Editing a nanobody against a SelT/SelW/SelH family protein

The target is a bacterial SelT/SelW/SelH family protein.

Target sequence: MADWKMEAEIEYCVPCGYANLAAWMTSELFQAAGTAIAISLKPGVAGAFKVTVDNQVLWDKKEQGKSPDVMEAKELKAKVINMLESLTKV

Starting nanobody, numbered sequentially along its chain: EVQLVESGGGLVQPGGSLTLSCAASGFTVGINAMAWYRQAPGKKRELVAGINPGDTPSYMDSVKGRFTISRDNAKNSVYLQMNSLRAEDTAVYYCAAEIFQLLGKTYWGQGTLVTVSS

Modelled complex:
């Protein structure tokens, strides 16, 4: 049985060509949490790019006005690391 | 075989300009996150500029407005245009790639030295 502790969903606009952005984001989340995070890619509506971890929205293009850049991705990784640490505290 | 080869470093006076180049082989630049890092003696390596697979650039605060990251997919290359150089920009500059097909493993070039002095 897989023993992941967190679930992520990346919703992305297919006709916008955001599949590479979504794939890149999966690799960023994997660097942060490894096998502790289960990651799903979900085709979304036009203009969508949304990263949700355990019902917490970490990025939503409609709110932010842009897709995440390389430096913003490092901040998202840090949030995921902190979330994982909170789940493993006694 | 993944390779990143930096070039374009050198000695330049304050206020001058340099263009750094990074030629990549063994993977496709245009679909991966690419970045420039720098490391001055005795300092930690720091992220200077990045460009995501959607061509969105980002910069550390101290270089915004002076440095421009770009890529040329036809040449499989990434560039850093550095203008208005200052002494604090002196460092070894590294091209870096996060290749998603390899689970985001980071690959580094050998570095190119930029020295800004009178």
């Amino acid at each position: 049985m897989a023993d992941w502790k967190m679930e992520a969903e990346i919703e992305y606009c297919v006709p916008c060509g955001y599949a590479n952005l979504a794939a890149w984001m999966t690799s960023e989340l994997f660097q942060a949490a490894g096998t502790a995070i289960a990651i799903s890619l979900k085709p979304g509506v036009a203009g969508a790019f949304k990263v949700t971890v355990d019902n917490q929205v970490l990025w939503d293009k409609k709110e932010q006005g842009k897709s995440p850049d390389v430096m913003e991705a490092k901040e998202l990784k840090a949030k995921v690391i902190n979330m994982l640490e909170s789940l493993t505290k006694v | 075989e993944v390779q990143l080869v930096e070039s374009g470093g050198g000695l330049v006076q304050p206020g001058g300009s340099l263009t750094l180049s990074c030629a990549a082989s063994g993977f496709t630049v245009g679909i991966n996150a690419m970045a420039w890092y720098r490391q001055a003696p005795g300092k930690k390596r720091e992220l200077v500029a990045g460009i995501n697979p959607g061509d969105t650039p980002s910069y550390m605060d101290s270089v915004k407005g002076r440095f421009t990251i770009s890529r040329d997919n036809a040449k499989n290359s990434v560039y850093l245009q550095m203008n208005s150089l200052r002494a604090e920009d002196t460092a070894v500059y590294y091209c870096a790639a996060e290749i998603f097909q390899l689970l985001g493993k980071t690959y580094w070039g050998q570095g190119t030295l930029v020295t800004v002095s009178s």

All structures and effects on binding are computed, not measured.

1. Asn52→Phe, in the binder's CDR2, gives far lower predicted affinity than the starting design, the initial baseline. Asn52 rests against target Leu21 and Trp24 and hydrogen-bonds to the backbone of target Pro68. The variant yields no reliable complex, probably because phenylalanine is too bulky and cannot make that bond.

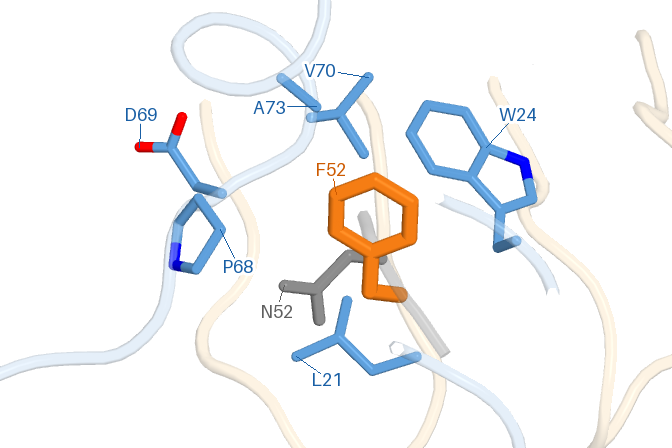
Asn52→Phe near target Leu21, Trp24 and Pro68, with the old side chain gray, the new one orange and target residues blue. Only one of the repeated predictions is pictured each time, with dashes for its possible hydrogen bonds; the text counts only contacts that most of the models share.

2. With Pro53→Ile, Pro57→His and Leu103→Gln, the nanobody is predicted to bind much more weakly. In the baseline, Pro53 lies against target Asn20, Leu21 and Trp24, Pro57 grazes target Asp69, and Leu103 meets target Phe30. The variant cannot be placed with confidence, and no single edit can be blamed.

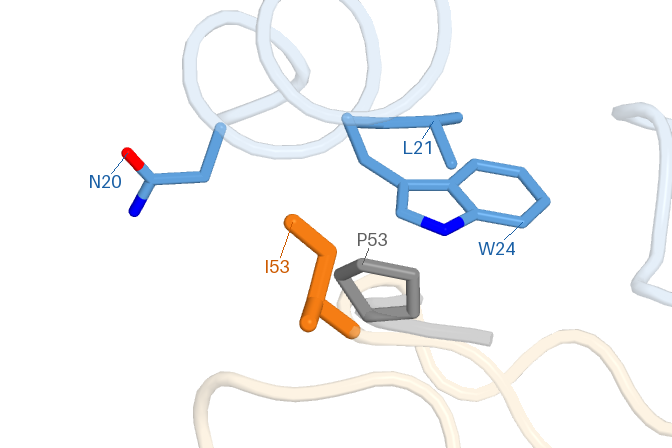
Pro53→Ile beside target Asn20, Leu21 and Trp24.

3. Pairing Pro53→Ile with Gly104→Ser also lowers predicted affinity sharply. No dependable model shows what becomes of the hydrogen bond from Gly104's backbone to target Gln31. The edit shared with step 2 suggests that proline's compact, rigid ring matters at position 53, although neither step isolates it.

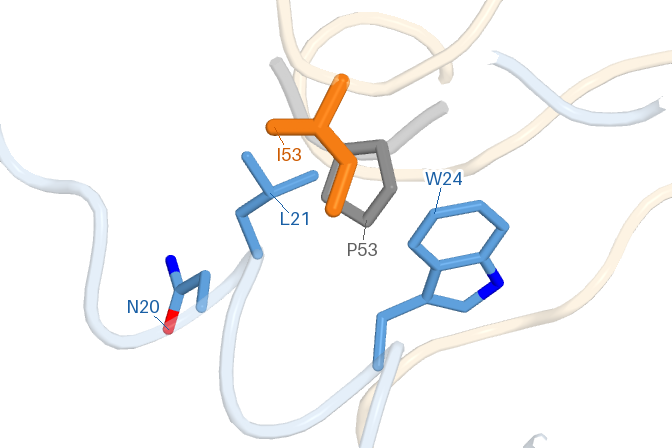
Pro53→Ile with target Asn20, Leu21 and Trp24.

4. Asn32→Glu and Met34→Trp, both in CDR1, raise predicted affinity. Asn32 has no lasting contact, whereas the longer glutamate reaches target Trp24 and hydrogen-bonds to target Ser27. Position 34 only brushes target Val70, before and after. Elsewhere, binder Glu98 and Thr106 gain hydrogen bonds to target Trp24 and Gln31 respectively, while Ile31 leaves target Asn20. Either edit could be responsible, and both enter the baseline.

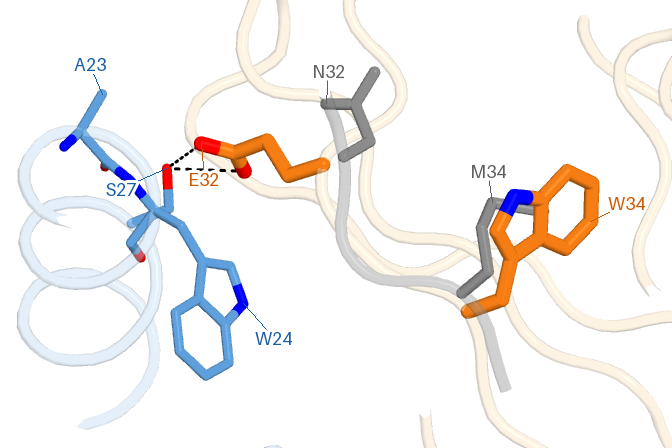
Asn32→Glu and Met34→Trp with target Ala23, Trp24 and Ser27.

5. Predicted affinity is lower after Glu32→Asn, Glu98→Met and Leu103→Gly. Asn32 still touches target Trp24 but lacks the bond to target Ser27, and glycine gives up most of the contact with target Phe30. Met98 trades a hydrogen bond to target Trp24 for packing against target Ser27 and Glu28. The losses apparently outweigh any gain, and the baseline stands.

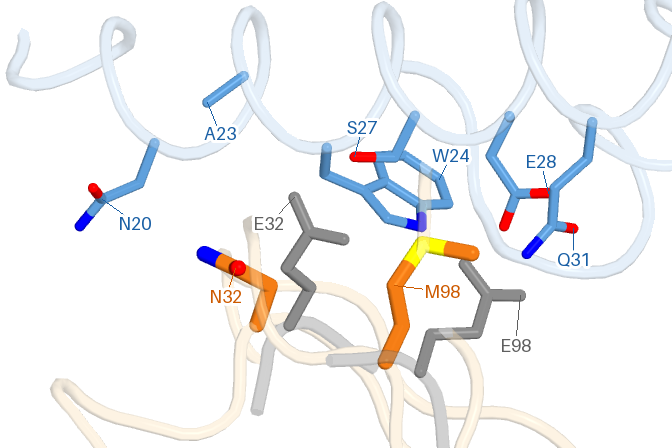
Glu98→Met and Glu32→Asn near target Trp24, Ser27 and Glu28.

6. Ser58→Phe is predicted to weaken binding greatly. This CDR2 serine fits against target Asp69 and Met71, and the variant has no trustworthy placement. There is probably too little room for an aromatic ring.

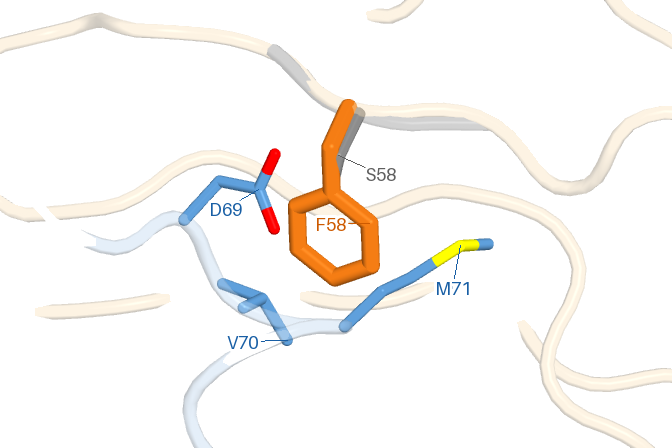
Ser58→Phe, overlaid on the baseline's pose, near target Asp69, Val70 and Met71.

7. With Glu98→Met alone, the nanobody is predicted to bind more tightly. The CDR3 glutamate hydrogen-bonds to target Trp24 but sits near target Glu28, another negative charge. Neutral methionine lies along target Ser27, Glu28 and Gln31, plausibly replacing repulsion with packing. Binder Ile31 regains target Asn20 as Pro53 leaves it, and Glu32 loses its contacts. Met98 joins the baseline, and step 5's decline now appears to involve the other edits made there.

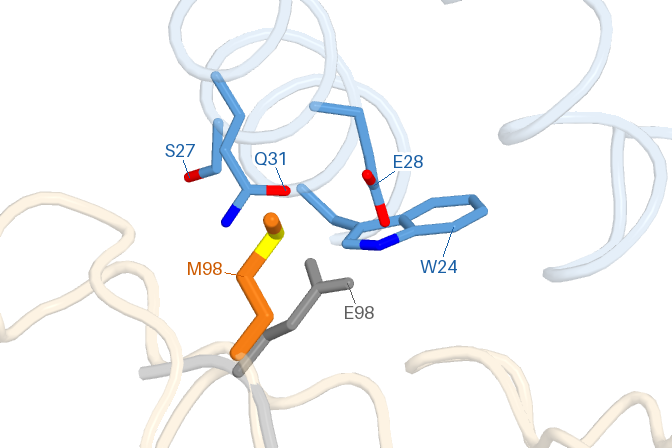
Glu98→Met beside target Trp24, Ser27, Glu28 and Gln31.

8. Met98→Glu with Phe100→Val lowers predicted affinity. Glutamate hydrogen-bonds to target Trp24 and Gln31 but returns a like charge near target Glu28, while the shorter valine loses phenylalanine's contact with target Ala23. Both changes may contribute.

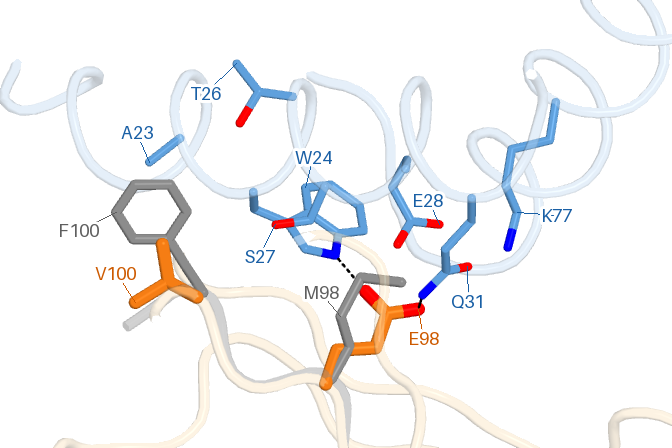
Met98→Glu and Phe100→Val near target Ala23, Trp24, Glu28 and Gln31.

9. A variant carrying Asn52→Tyr, Tyr59→Asn and Gly104→Gln is predicted to bind far more weakly. No convincing complex emerges. Binder Tyr59 and Gly104 only skim the target in the baseline, so the likeliest cause, as in step 1, is a large ring replacing the hydrogen-bonding Asn52.

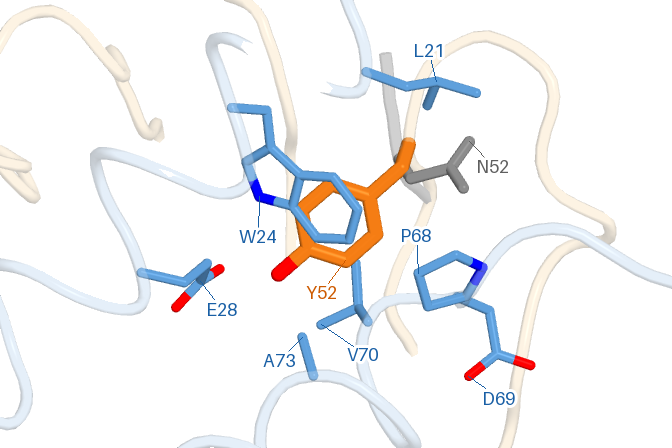
Asn52→Tyr, overlaid on the baseline's pose, among target Leu21, Trp24 and Pro68.

10. Lys105→Arg leaves predicted affinity about the same. The edit preserves the positive charge at a CDR3 position where neither side chain steadily touches the target. The baseline keeps lysine.

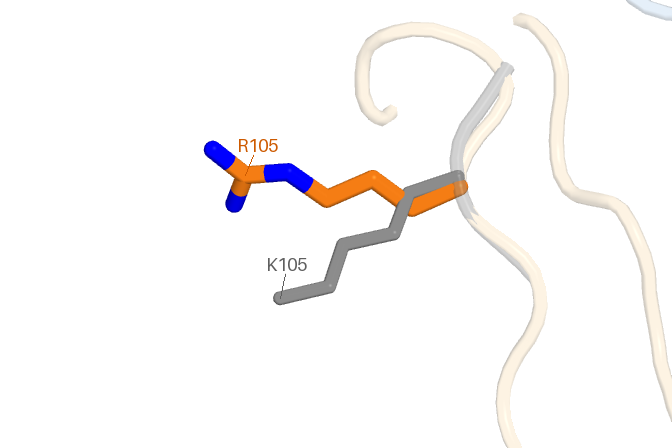
Lys105→Arg, with no target residue near enough to draw.

11. Glu32→Asp and Phe100→Val together give lower predicted affinity. Neither acid at position 32 holds a steady contact. Valine touches target Ala23 and Trp24, and Gly104's backbone bonds to target Gln31, but binder Ile31, Ala33 and Asn52 lose their packing against target Asn20, Trp24 and Leu21 respectively. That wider loosening may explain the decline.

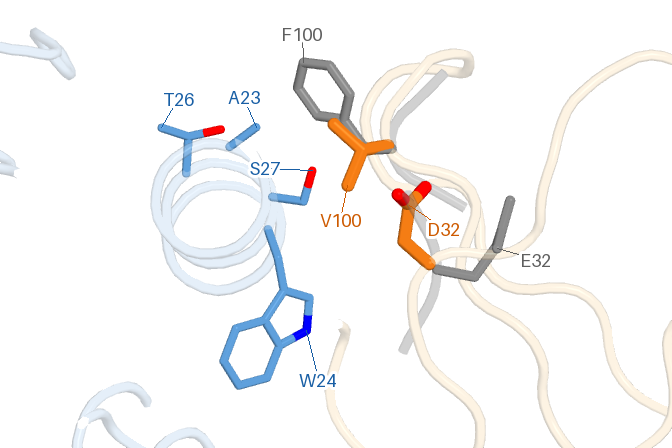
Phe100→Val and Glu32→Asp with target Ala23, Trp24 and Ser27.

12. Weaker binding is predicted for Thr56→Val with Pro57→Arg, in CDR2. Valine grazes target Asp69 as threonine does, while arginine loses proline's light touch there and forms no steady salt bridge. Binder Glu32 regains target Trp24 and Ser27, but Ile31 and Asn52 slip from target Asn20 and Leu21. These mixed changes offer no clear explanation.

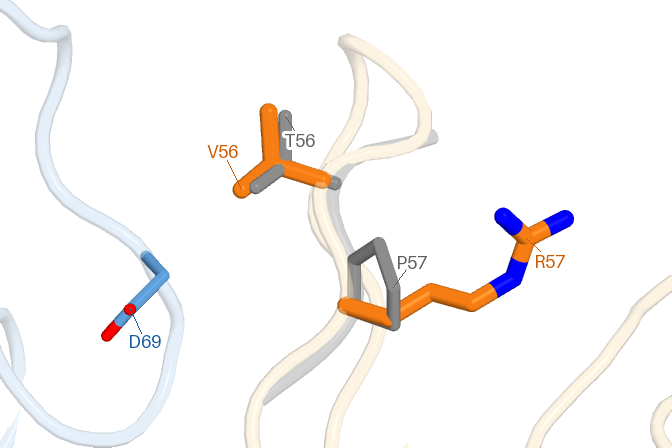
Thr56→Val and Pro57→Arg near target Asp69.

13. Predicted affinity is higher with Ile51→Val, Gly54→Leu and Leu103→Gly. Where Gly54 hardly reaches target Leu21, leucine settles against target Tyr18 and Leu21, although binder Asn52 and Pro53 give up the latter. Position 51 still brushes target Val70, and position 103 has no steady contact before or after. The added hydrophobic packing is the likely benefit, but it is not tested alone. All three edits enter the baseline.

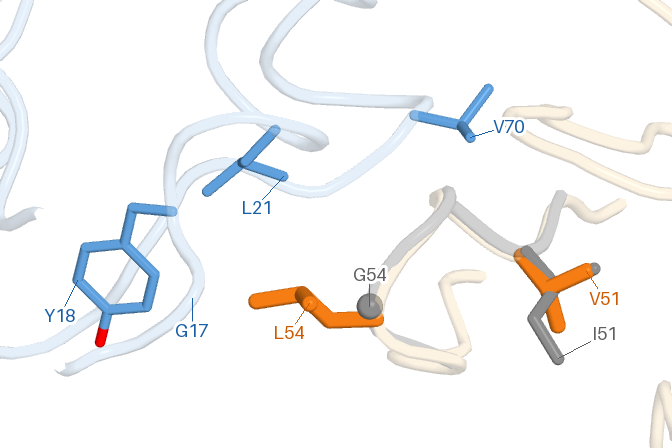
Gly54→Leu and Ile51→Val with target Tyr18, Leu21 and Val70.

14. Combining Ala33→Ile, Asn52→Met and Met98→Thr makes predicted affinity far lower. The complex cannot be modelled reliably. Isoleucine may crowd target Trp24 where alanine fits, Met52 cannot replace asparagine's bond to target Pro68, and threonine may be too short to span target Ser27, Glu28 and Gln31.

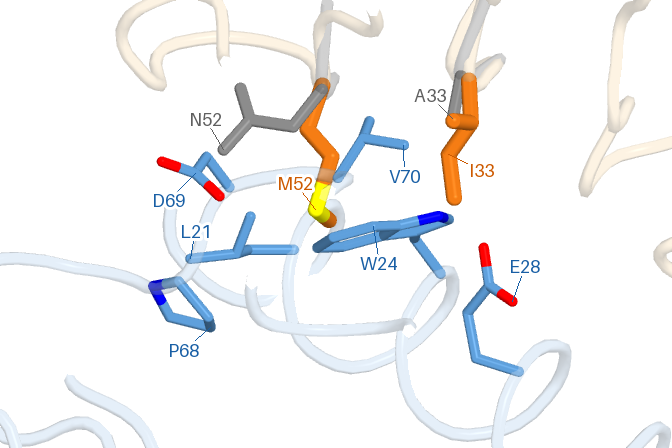
Asn52→Met and Ala33→Ile, overlaid on the baseline's pose, near target Leu21, Trp24 and Pro68.

15. The reversal Val51→Ile makes essentially no difference to predicted affinity. Either side chain only skims target Val70, which suggests that step 13's gain comes from its other edits. Val51 stays.

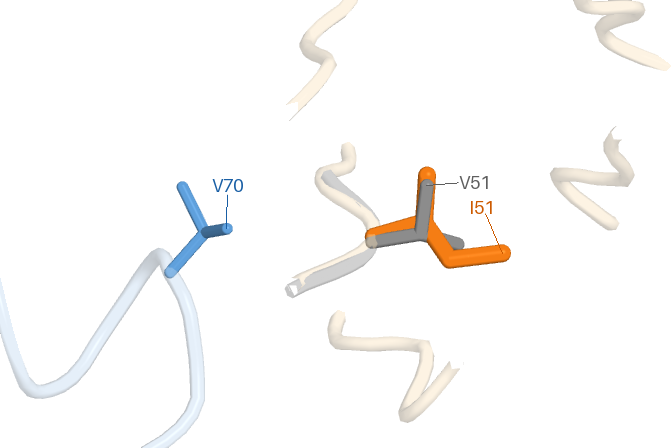
Val51→Ile beside target Val70.

16. With Val51→Ile and Phe100→Pro, the nanobody is predicted to bind more weakly. Because the first edit is about neutral alone, proline is the probable cause. The contacts do not show why: proline keeps target Ala23 and adds target Trp24 and Ser27, and binder Met98 also reaches that tryptophan. Proline's constrained backbone may strain CDR3.

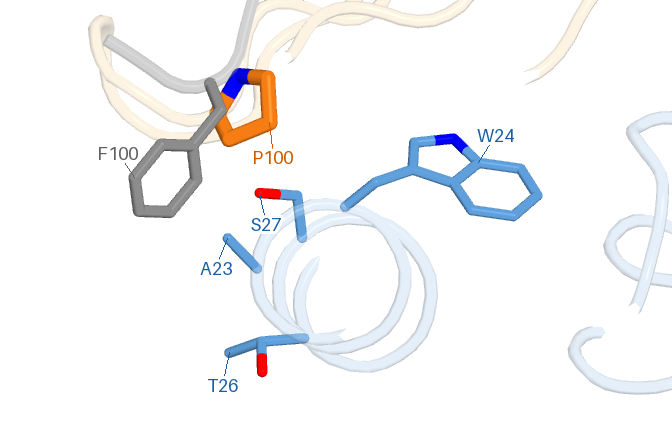
Phe100→Pro near target Ala23, Trp24 and Ser27.

The best design is the baseline set in step 13, with far higher predicted affinity than the start. It carries Asn32→Glu, Met34→Trp, Ile51→Val, Gly54→Leu, Glu98→Met and Leu103→Gly.

Final sequence: EVQLVESGGGLVQPGGSLTLSCAASGFTVGIEAWAWYRQAPGKKRELVAGVNPLDTPSYMDSVKGRFTISRDNAKNSVYLQMNSLRAEDTAVYYCAAMIFQLGGKTYWGQGTLVTVSS

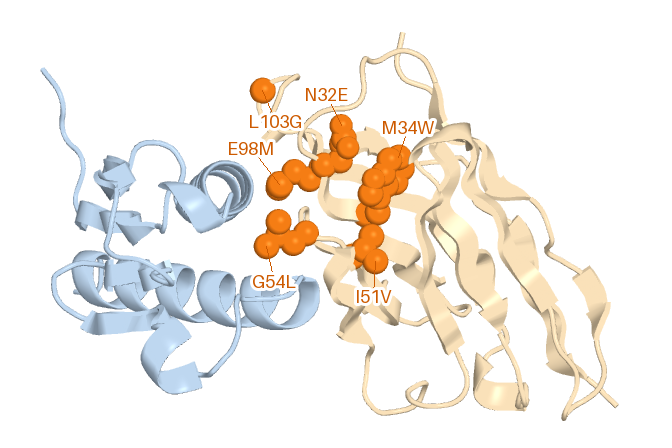
The final complex, with the target pale blue, the binder pale orange and side chains that differ from the start as orange spheres.

The predictions favor a binder that covers the target's helical face from Tyr18 to Gln31 while holding its Pro68 to Met71 segment. Compact binder residues, Ala33, Asn52 and Pro53, surround target Trp24, with Asn52 hydrogen-bonded to the backbone of target Pro68. Small, polar Ser58 bonds to the backbone of target Met71, and framework Leu47 covers target Val70 and Met71.

Around this core, the predictions favor larger nonpolar side chains: Met98 beside target Glu28, Phe100 against target Ala23 and, probably, Leu54 against target Tyr18 and Leu21. Binder Ile31 meets target Asn20, and Thr106 hydrogen-bonds to target Gln31. The binder's Glu32 and Trp34 are favored as a pair, though neither keeps a firm contact, and positions 51 and 105 tolerate conservative edits. The models argue against aromatic rings at binder positions 52 and 58, a negative charge at 98 and, less certainly, replacing Pro53 or putting valine or proline at 100.